Substitutions in a minibinder against an ImmA/IrrE family metallo-endopeptidase

A tyrosine on a loop, just beyond a helical valine and leucine, was the landmark of this site on a bacterial ImmA/IrrE family metallo-endopeptidase. An 82-residue minibinder met the site mainly through its β-strands. All structures and binding outcomes described here were computational estimates, and none was measured.

Target sequence: MEFIKIMEKVADLNSLSIKDMIESEGIDVIYDEVLCYGRDSRIDKGYGQVVIFVKPDLPEQYEKFLLLHELGHFHLHMTTGISDAALQIRNIRREENEANIFACLYLLDNQIYDSEYYDTYLCSVGVPSKIADYVQECIYQYKQVRKWGNKWMRLEC

Starting binder sequence: SEVDEDVKVEYVLRKKDYVVIYFDYEGNGFTIIMPKSAPPTTKVTVTFTDVKSGSTQVLELEVRRDKDGNYSLRLLKHEIIN

Folding the sequences together gives this model.
């Protein structure tokens, strides 16, 4: 999925709080370490019921990041089609990266043009440093591609 | 590939209107979210992407609820889709 498409999805949702996004979609949040199966959070669906499982007793800011990460999976990777089975959340590196970008762009309110560096801020609002570093690089690369792409297109005219 | 084997239910979380049935299969954890209103025997299809191969795979299971409300699972089929 293209970076701009993730930004567009975040823009559609940025007027809603995390709580309101969850409630508006009828998603249940269940705090249960066993059902997380070695992860800090995960998302699942069955018979129209979507559930986010979260480890209990996590730091508040980190929990908010995890909820945003799982909401990224919901909005970017889950089909809303009718099926006898829901797709399980796949542990695919690309999809994990996209969910992390979604979470970070939401926390930034898509404000990626006012600074060159966002990793310190992202860490301050609960994003793990390795993820913040990765998303910072994604933002940098996106901004460079747009800058050079626009320049190249004008020269071809 | 038909399989026809029992699968151990590791954990059942009971909510007001549904249960979450947790099982392990070949080292992967799975959940089935099942309405309490579902028939005592229900076929469920679980679709997942295997991390190692990247293939999409499908498990077809039979979920059984006994008269005491206990859940059991039987794996009917395991297919690899591309």
């Amino acid at each position: 999925m293209e970076f701009i498409k993730i930004m567009e999805k975040v823009a559609d949702l940025n007027s809603l709080s995390i709580k309101d996004m969850i409630e508006s979609e009828g998603i249940d949040v269940i705090y249960d370490e066993v059902l997380c199966y070695g992860r800090d959070s995960r998302i699942d669906k069955g018979y129209g019921q979507v559930v986010i499982f979260v480890k209990p007793d996590l730091p508040e800011q980190y929990e908010k990041f995890l909820l945003l990460h799982e909401l990224g999976h919901f909005h970017l990777h889950m089909t809303t089609g009718i099926s006898d089975a829901a797709l399980q959340i796949r542990n695919i590196r690309r999809e994990e990266n996209e969910a992390n970008i979604f979470a970070c762009l939401y926390l930034l309110d898509n404000q990626i043009y006012d600074s060159e560096y966002y990793d310190t801020y992202l860490c301050s609002v609960g994003v793990p440093s390795k993820i913040a570093d990765y998303v910072q690089e994604c933002i940098y690369q996106y901004k460079q591609v747009r800058k050079w792409g626009n320049k190249w297109m004008r020269l071809e005219c | 590939s038909e399989v026809d084997e029992d699968v151990k239910v590791e954990y059942v979380l009971r909510k007001k209107d549904y249960v979450v049935i947790y099982f392990d299969y070949e080292g992967n954890g799975f959940t089935i979210i099942m309405p309490k209103s579902a028939p005592p025997t229900t076929k469920v299809t679980v679709t997942f992407t295997d991390v190692k191969s990247g293939s999409t795979q499908v498990l077809e299971l039979e979920v059984r609820r006994d008269k005491d409300g206990n859940y059991s699972l039987r794996l009917l089929k395991h297919e690899i889709i591309n």

That tyrosine was target Y37, and its helical neighbours were V34 and L35. Target strands supplied further nonpolar surface (I30, V51, F53) among charged residues (D28, D32, R42, D44). Each round made substitutions in the working design, meaning the best binder up to that point.

Round 1. K43F: probably a neutral change for predicted binding. The lysine, on binder strand 4, only grazed target Y47, and the phenylalanine did no more. An aromatic ring near a tyrosine might have stacked against it, but no such packing appeared. K43 was retained.

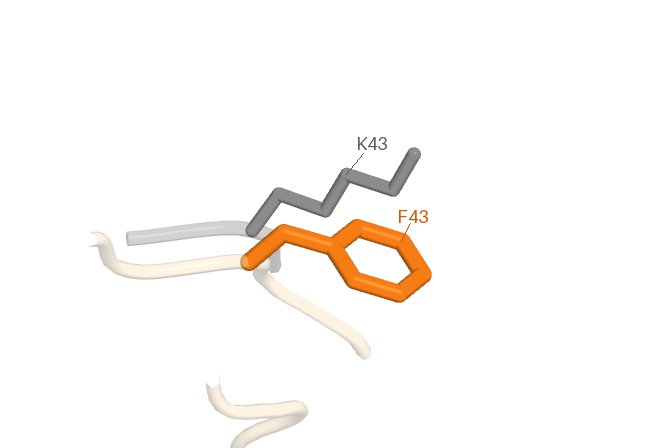
Close-up of K43F, with the old side chain gray and the new one orange; target residues, blue in other close-ups, were too distant to be drawn. Dashes in these pictures mark polar contacts in a single prediction; some don't hold up in repeat predictions, and the text doesn't count them.

Round 2. Predicted binding by the I33Q/T47W variant trailed that of the working design by a wide margin. I33, on binder strand 3, had rested against target D44, K45, G46, Q49 and V51, whereas T47 merely brushed target Q88. The variant could not be placed reliably on the target. Burying a polar amide in the isoleucine's place seemed the likelier fault, although the bulky tryptophan could have contributed. Both were discarded.

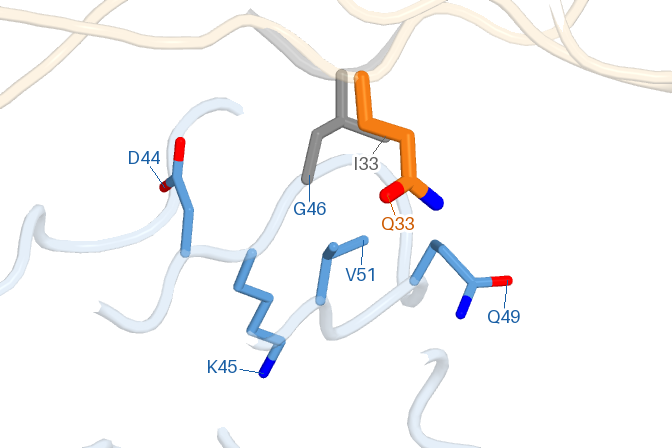
I33Q, laid onto the earlier design's pose, with target D44, K45, G46, Q49 and V51.

Round 3. The variant assessed here was N28L, and its modelled binding was on par with that of the working design. Asparagine and leucine alike made only glancing contact with target Y37, so the added hydrophobicity presumably had little to work on. N28 stayed.

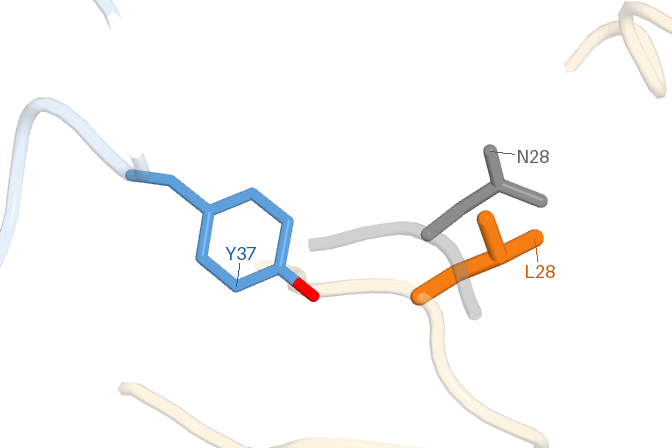
N28L beside target Y37.

Round 4. With L13H and I33R made, the binder was expected to bind far worse. L13, on strand 1, had covered target I30 and L35, and I33 had occupied the surface around target G46. No trustworthy pose emerged. Both substitutions put polar groups where aliphatic ones had packed, and the long, charged arginine looked especially hard to accommodate, but their effects could not be separated. Neither was kept.

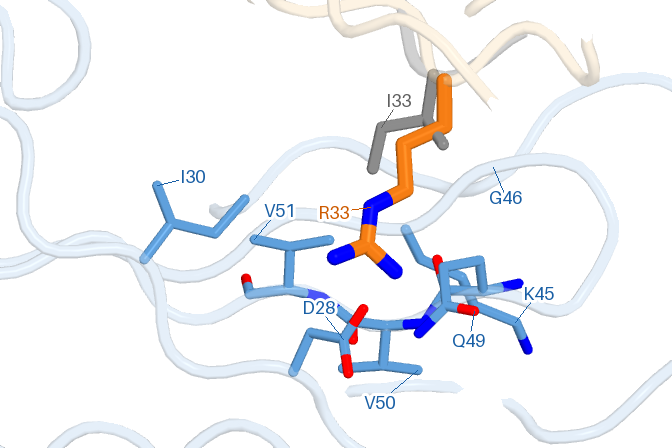
I33R, superimposed on the earlier pose, with target residues including I30, G46, Q49 and V51.

Round 5. The Y22I variant was compared with the working design, and its computed binding was judged worse. The tyrosine on binder strand 2 had spanned target L35 and Y37, while isoleucine reached only L35. Binder Y11 also lost its hydrogen bond to target D32, and binder V20 its contact with L35, although binder V44 gained packing against target Y47. A short, β-branched side chain apparently lacked the reach needed here. The working design was unchanged.

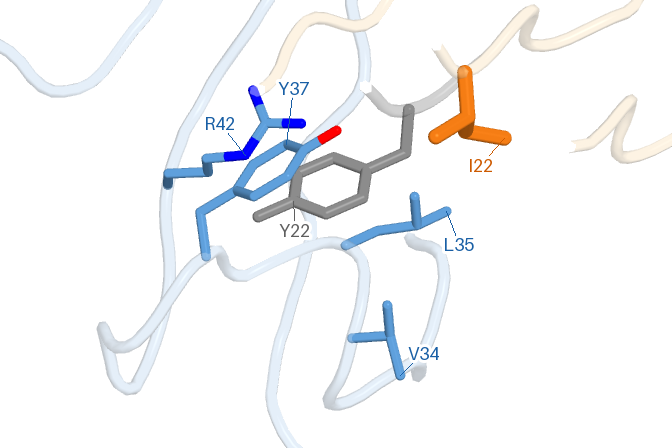
Y22I with target V34, L35, Y37 and R42.

Round 6. Y18L with P35M: probably a far worse binder, by prediction. Binder Y18 had hydrogen-bonded to target D28 while lying against Q49 and V51, and binder P35 had sat against target Y47. The modelling found no dependable arrangement for the variant. Leucine could not supply that hydrogen bond, and methionine gave up proline's rigidity, so either might have been responsible. Both were dropped.

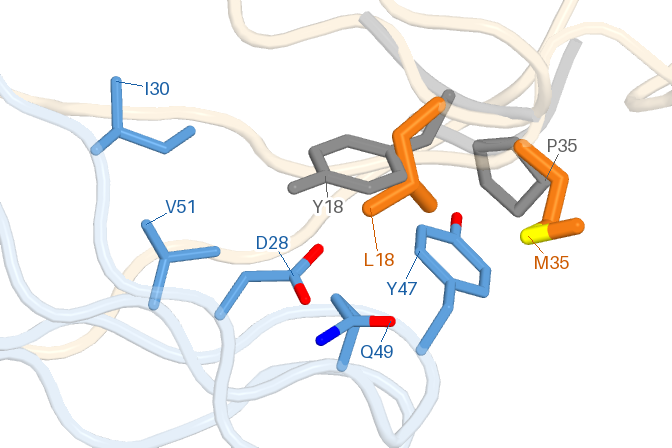
Y18L and P35M, laid onto the earlier pose, with target D28, I30, Y47, Q49 and V51.

Round 7. Modelled binding by the I33R/V51L variant fell far behind that of the working design. The binder's own V51, in a loop, had scarcely touched target N91, in contrast to the closely packed I33. Again the complex could not be modelled with confidence. Every pair containing a polar replacement for I33 had now behaved this way, which pointed to that position without isolating it. The pair was rejected.

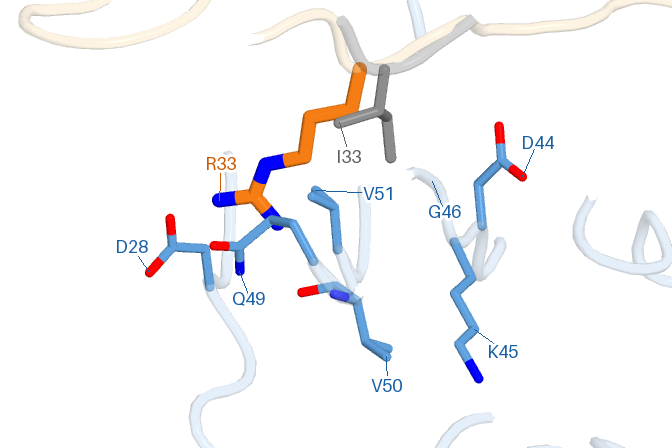
I33R, overlaid on the earlier pose, with target residues including D44, K45, G46, Q49 and V51.

Round 8. Next to be assessed was Y22M, whose predicted binding was stronger than that of the working design. Methionine preserved the tyrosine's contacts with target L35 and Y37 and added V34. Taken with the isoleucine result, this suggested that hydrophobicity alone was insufficient: a long, flexible chain could follow the helix surface and still reach the loop. M22 entered the working design.

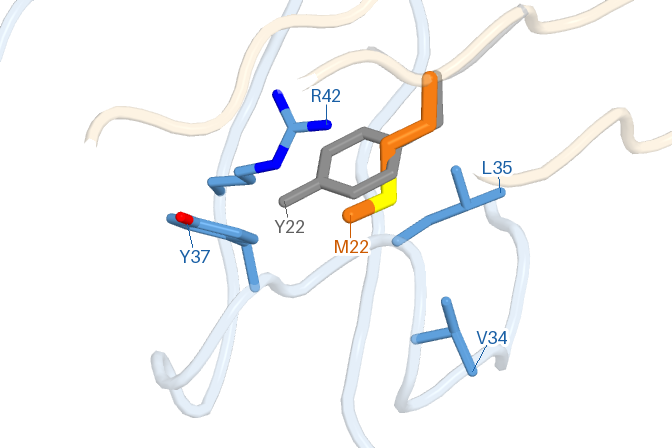
Y22M with target V34, L35, Y37 and R42.

Round 9. Once T31K was made, the binder was predicted to bind far worse. The threonine on strand 3 had hydrogen-bonded to target R42 and D44 and packed against R42, and the lysine variant had no reliable pose. Lysine might seem a good partner for an aspartate, but it was probably too long for this spot and brought positive charge close to the arginine. A small hydroxyl, able both to donate and to accept hydrogen bonds, could serve both neighbours. T31 was retained.

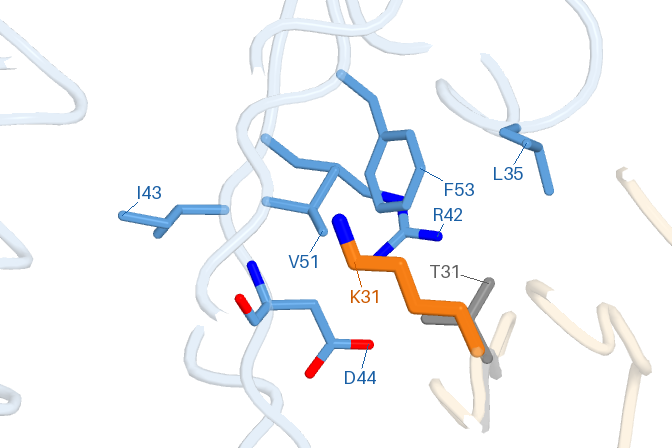
T31K, laid onto the earlier pose, with target residues including R42, D44 and F53.

Round 10. The Y11F/D24H variant was weighed against the working design, and its computed binding came out far worse. Phenylalanine still lay against target V34 and L35 but lost the tyrosine's hydrogen bond and packing with D32. Histidine, like the aspartate before it, bonded to and packed against target Y37. The visible loss therefore implicated the Y11 hydroxyl, though a cost from histidine could not be excluded. Neither was carried forward.

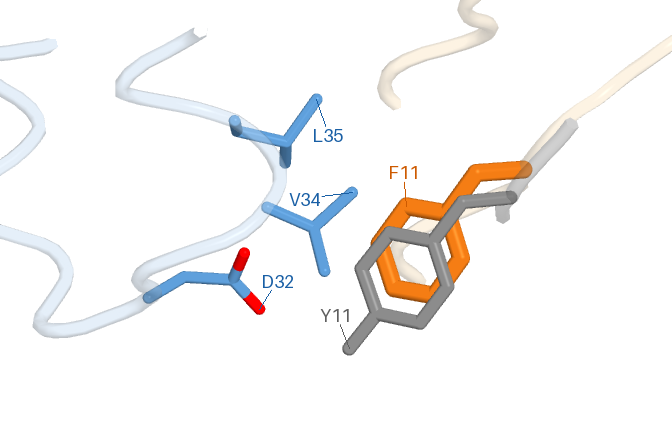
Y11F with target D32, V34 and L35.

Round 11. V20L with I32V: probably a much poorer binder, as modelled. Binder V20 had contacted target L35 and F53, but leucine held only F53. Binder position 32, previously without a steady partner, picked up target A86. Meanwhile the hydrogen bonds from binder D24 to target Y37 and from binder T31 to target D44 disappeared. The larger leucine may have wedged the surfaces apart, although it was not tested alone. Both were set aside.

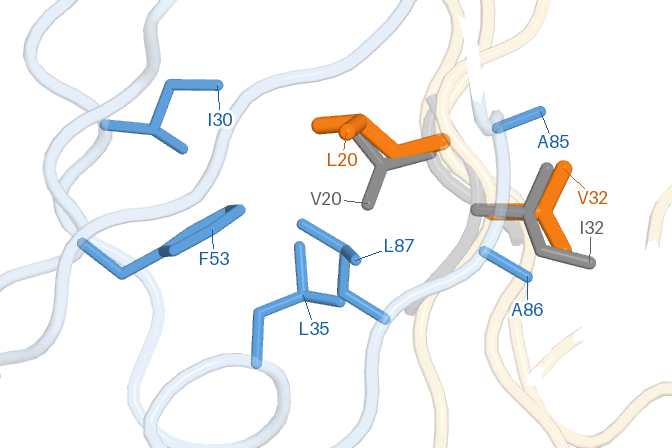
V20L and I32V with target I30, L35, F53, A85, A86 and L87.

Round 12. Predicted binding by the D24K/G29D variant resembled that of the working design. Lysine gave up the aspartate's hydrogen bond and packing with target Y37, while the new D29 packed against that tyrosine, which glycine had only skimmed. The binder shifted, forming hydrogen bonds to Y37 through the backbone of F30 and both the backbone and side chain of T31, which let go of target D44. Gains and losses apparently cancelled, and the working design stood.

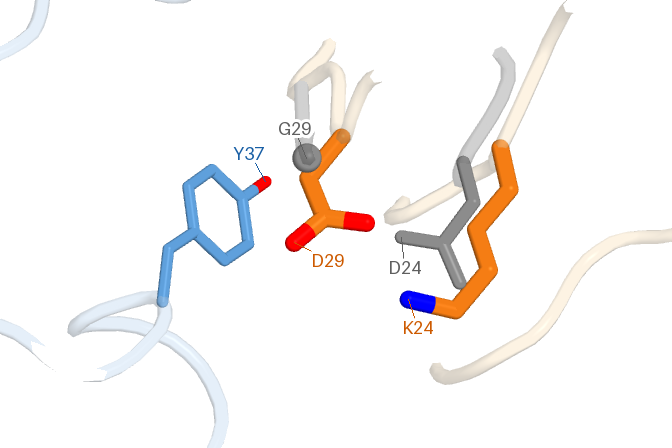
G29D and D24K around target Y37.

Round 13. Here the variant was L13Y/T47E, and its computed binding was stronger than that of the working design. Tyrosine maintained the leucine's packing against target I30 and L35 and extended it to D32. Glutamate made no steady contact, and the main-chain hydrogen bond between binder T47 and target L87 was lost. The broader coverage by the ring was the more obvious explanation, but the gain belonged to the pair. Both were carried forward.

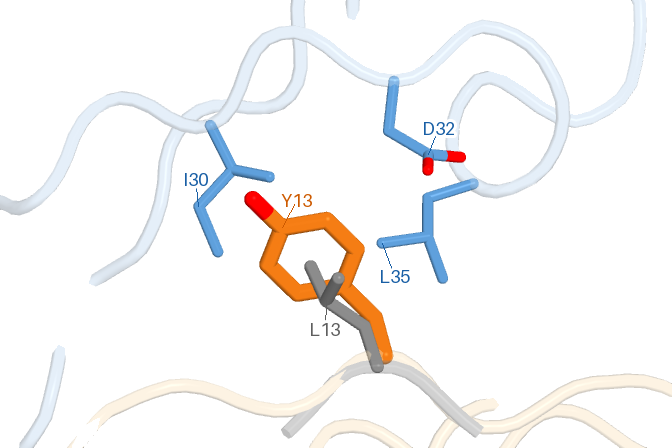
L13Y with target I30, D32 and L35.

Round 14. With F30L and V44T made, the binder was expected to bind better. Binder F30 had leaned on target L87 and Q88, and binder V44 on target A85. Leucine had no stable contact, and threonine only brushed target Y47, so the local contacts did not explain the gain. The pose moved, however: binder V46 and F48 left target A86 and Q88, binder I33 gained contact with target Q49, and binder E47 formed a salt bridge with target R90. The benefit may have come from this reseating. Both substitutions joined the working design.

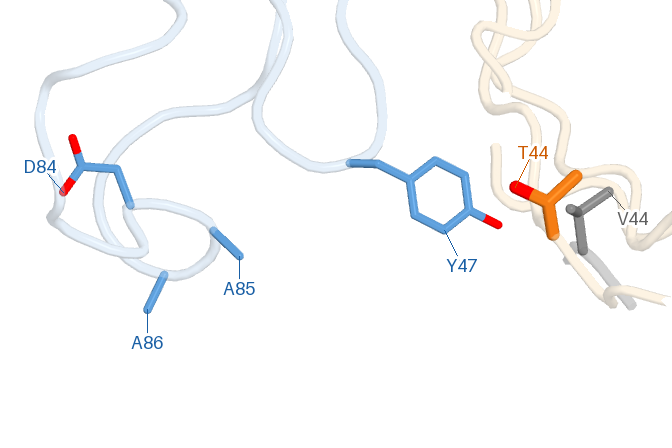
V44T with target Y47, D84, A85 and A86.

Round 15. The G29N/M34K variant was set against the working design, and its modelled binding was judged far worse. Asparagine packed against target Y37, but binder M22 lost its contact with that ring and binder D24 its hydrogen bond to it. Lysine abandoned the methionine's packing against target Y47, and binder I33 slipped off target Q49. Crowding at one tyrosine and lost nonpolar contact at the other were both plausible causes. Neither substitution was kept.

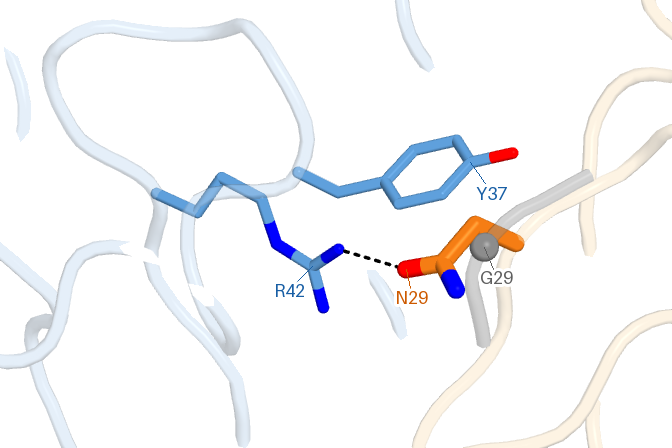
G29N with target Y37 and R42.

Round 16. Y18H with G29L: probably a far weaker binder, by computation. Histidine kept the hydrogen bond to target D28 and the contact with Q49 but no longer reached V51. L29 packed against target Y37 and made a backbone hydrogen bond to it, while binder D24 lost its own bond to Y37 and binder E47 its salt bridge to target R90. A new salt bridge from binder K15 to target D28, and packing of binder T44 against target Y47, evidently did not compensate. The pair was discarded.

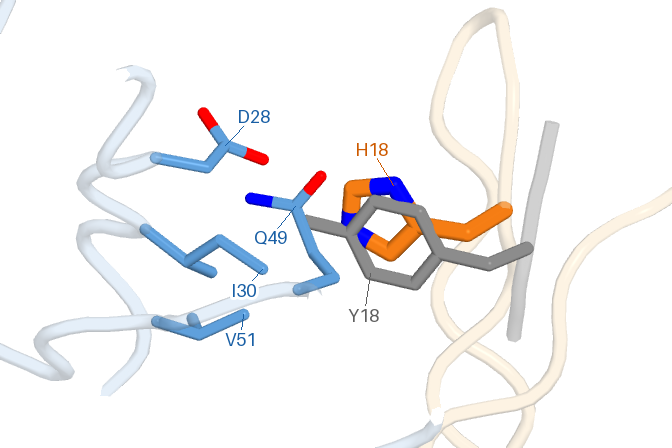
Y18H with target D28, I30, Q49 and V51.

Round 17. Predicted binding by the Y13W/G29M variant lagged far behind that of the working design. Tryptophan held target I30 and L35 but lost D32. Methionine packed against target Y37, and the hydrogen bond from binder D24 vanished again, suggesting that side chains at position 29 competed with it for the tyrosine. Binder K15 traded packing against target I30 for a salt bridge to D28, and binder T44 hydrogen-bonded to target Y47. Blame could not be apportioned, and neither substitution was kept.

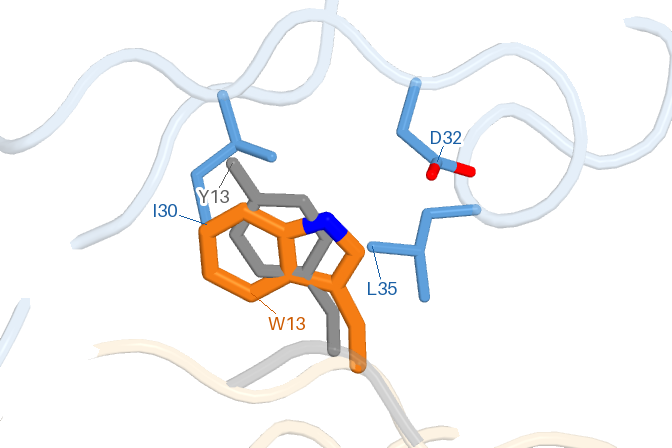
Y13W with target I30, D32 and L35.

The best design overall came from round 14 and carried L13Y, Y22M, F30L, V44T and T47E. Its predicted binding was far better than that of the start, and its interface was modelled with confidence.

Final binder sequence: SEVDEDVKVEYVYRKKDYVVIMFDYEGNGLTIIMPKSAPPTTKTTVEFTDVKSGSTQVLELEVRRDKDGNYSLRLLKHEIIN

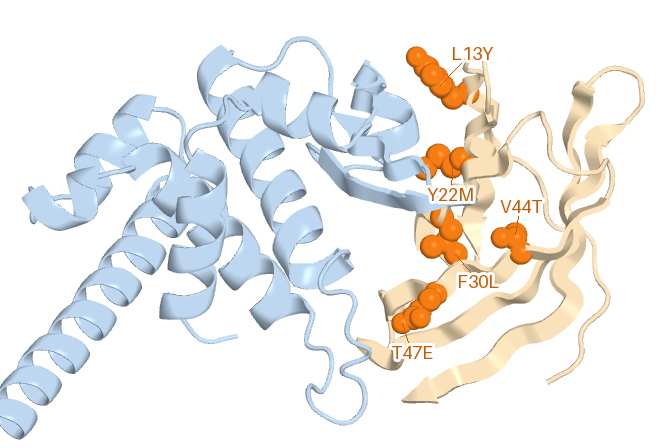
The whole final complex, with the target pale blue, the binder pale orange and the side chains that differ from the start as orange spheres.

The predictions favored a binder that covered the target's nonpolar patch of I30, V34, L35 and F53, using tyrosines at 11 and 13, a compact valine at 20 and a flexible methionine at 22. They also favored keeping hydrophobic I33 against the target strand surface around G46, and M34 and P35 against target Y47. Polar contacts accompanied this packing: binder Y11 with target D32, Y18 with target D28, T31 with target R42 and D44, D24 with target Y37, and E47 with target R90. Of these preferences, only those at 22 and 31 rested on single substitutions, and the others were inferred from pairs or from contacts.

The predictions argued against isoleucine at binder position 22 and lysine at 31. Less directly, they disfavored polar residues at 33, replacing the tyrosines at 11 or 18, and enlarging G29 while D24 was present. Adding hydrophobic side chains at the fringe, at 28 or 43, brought no predicted benefit.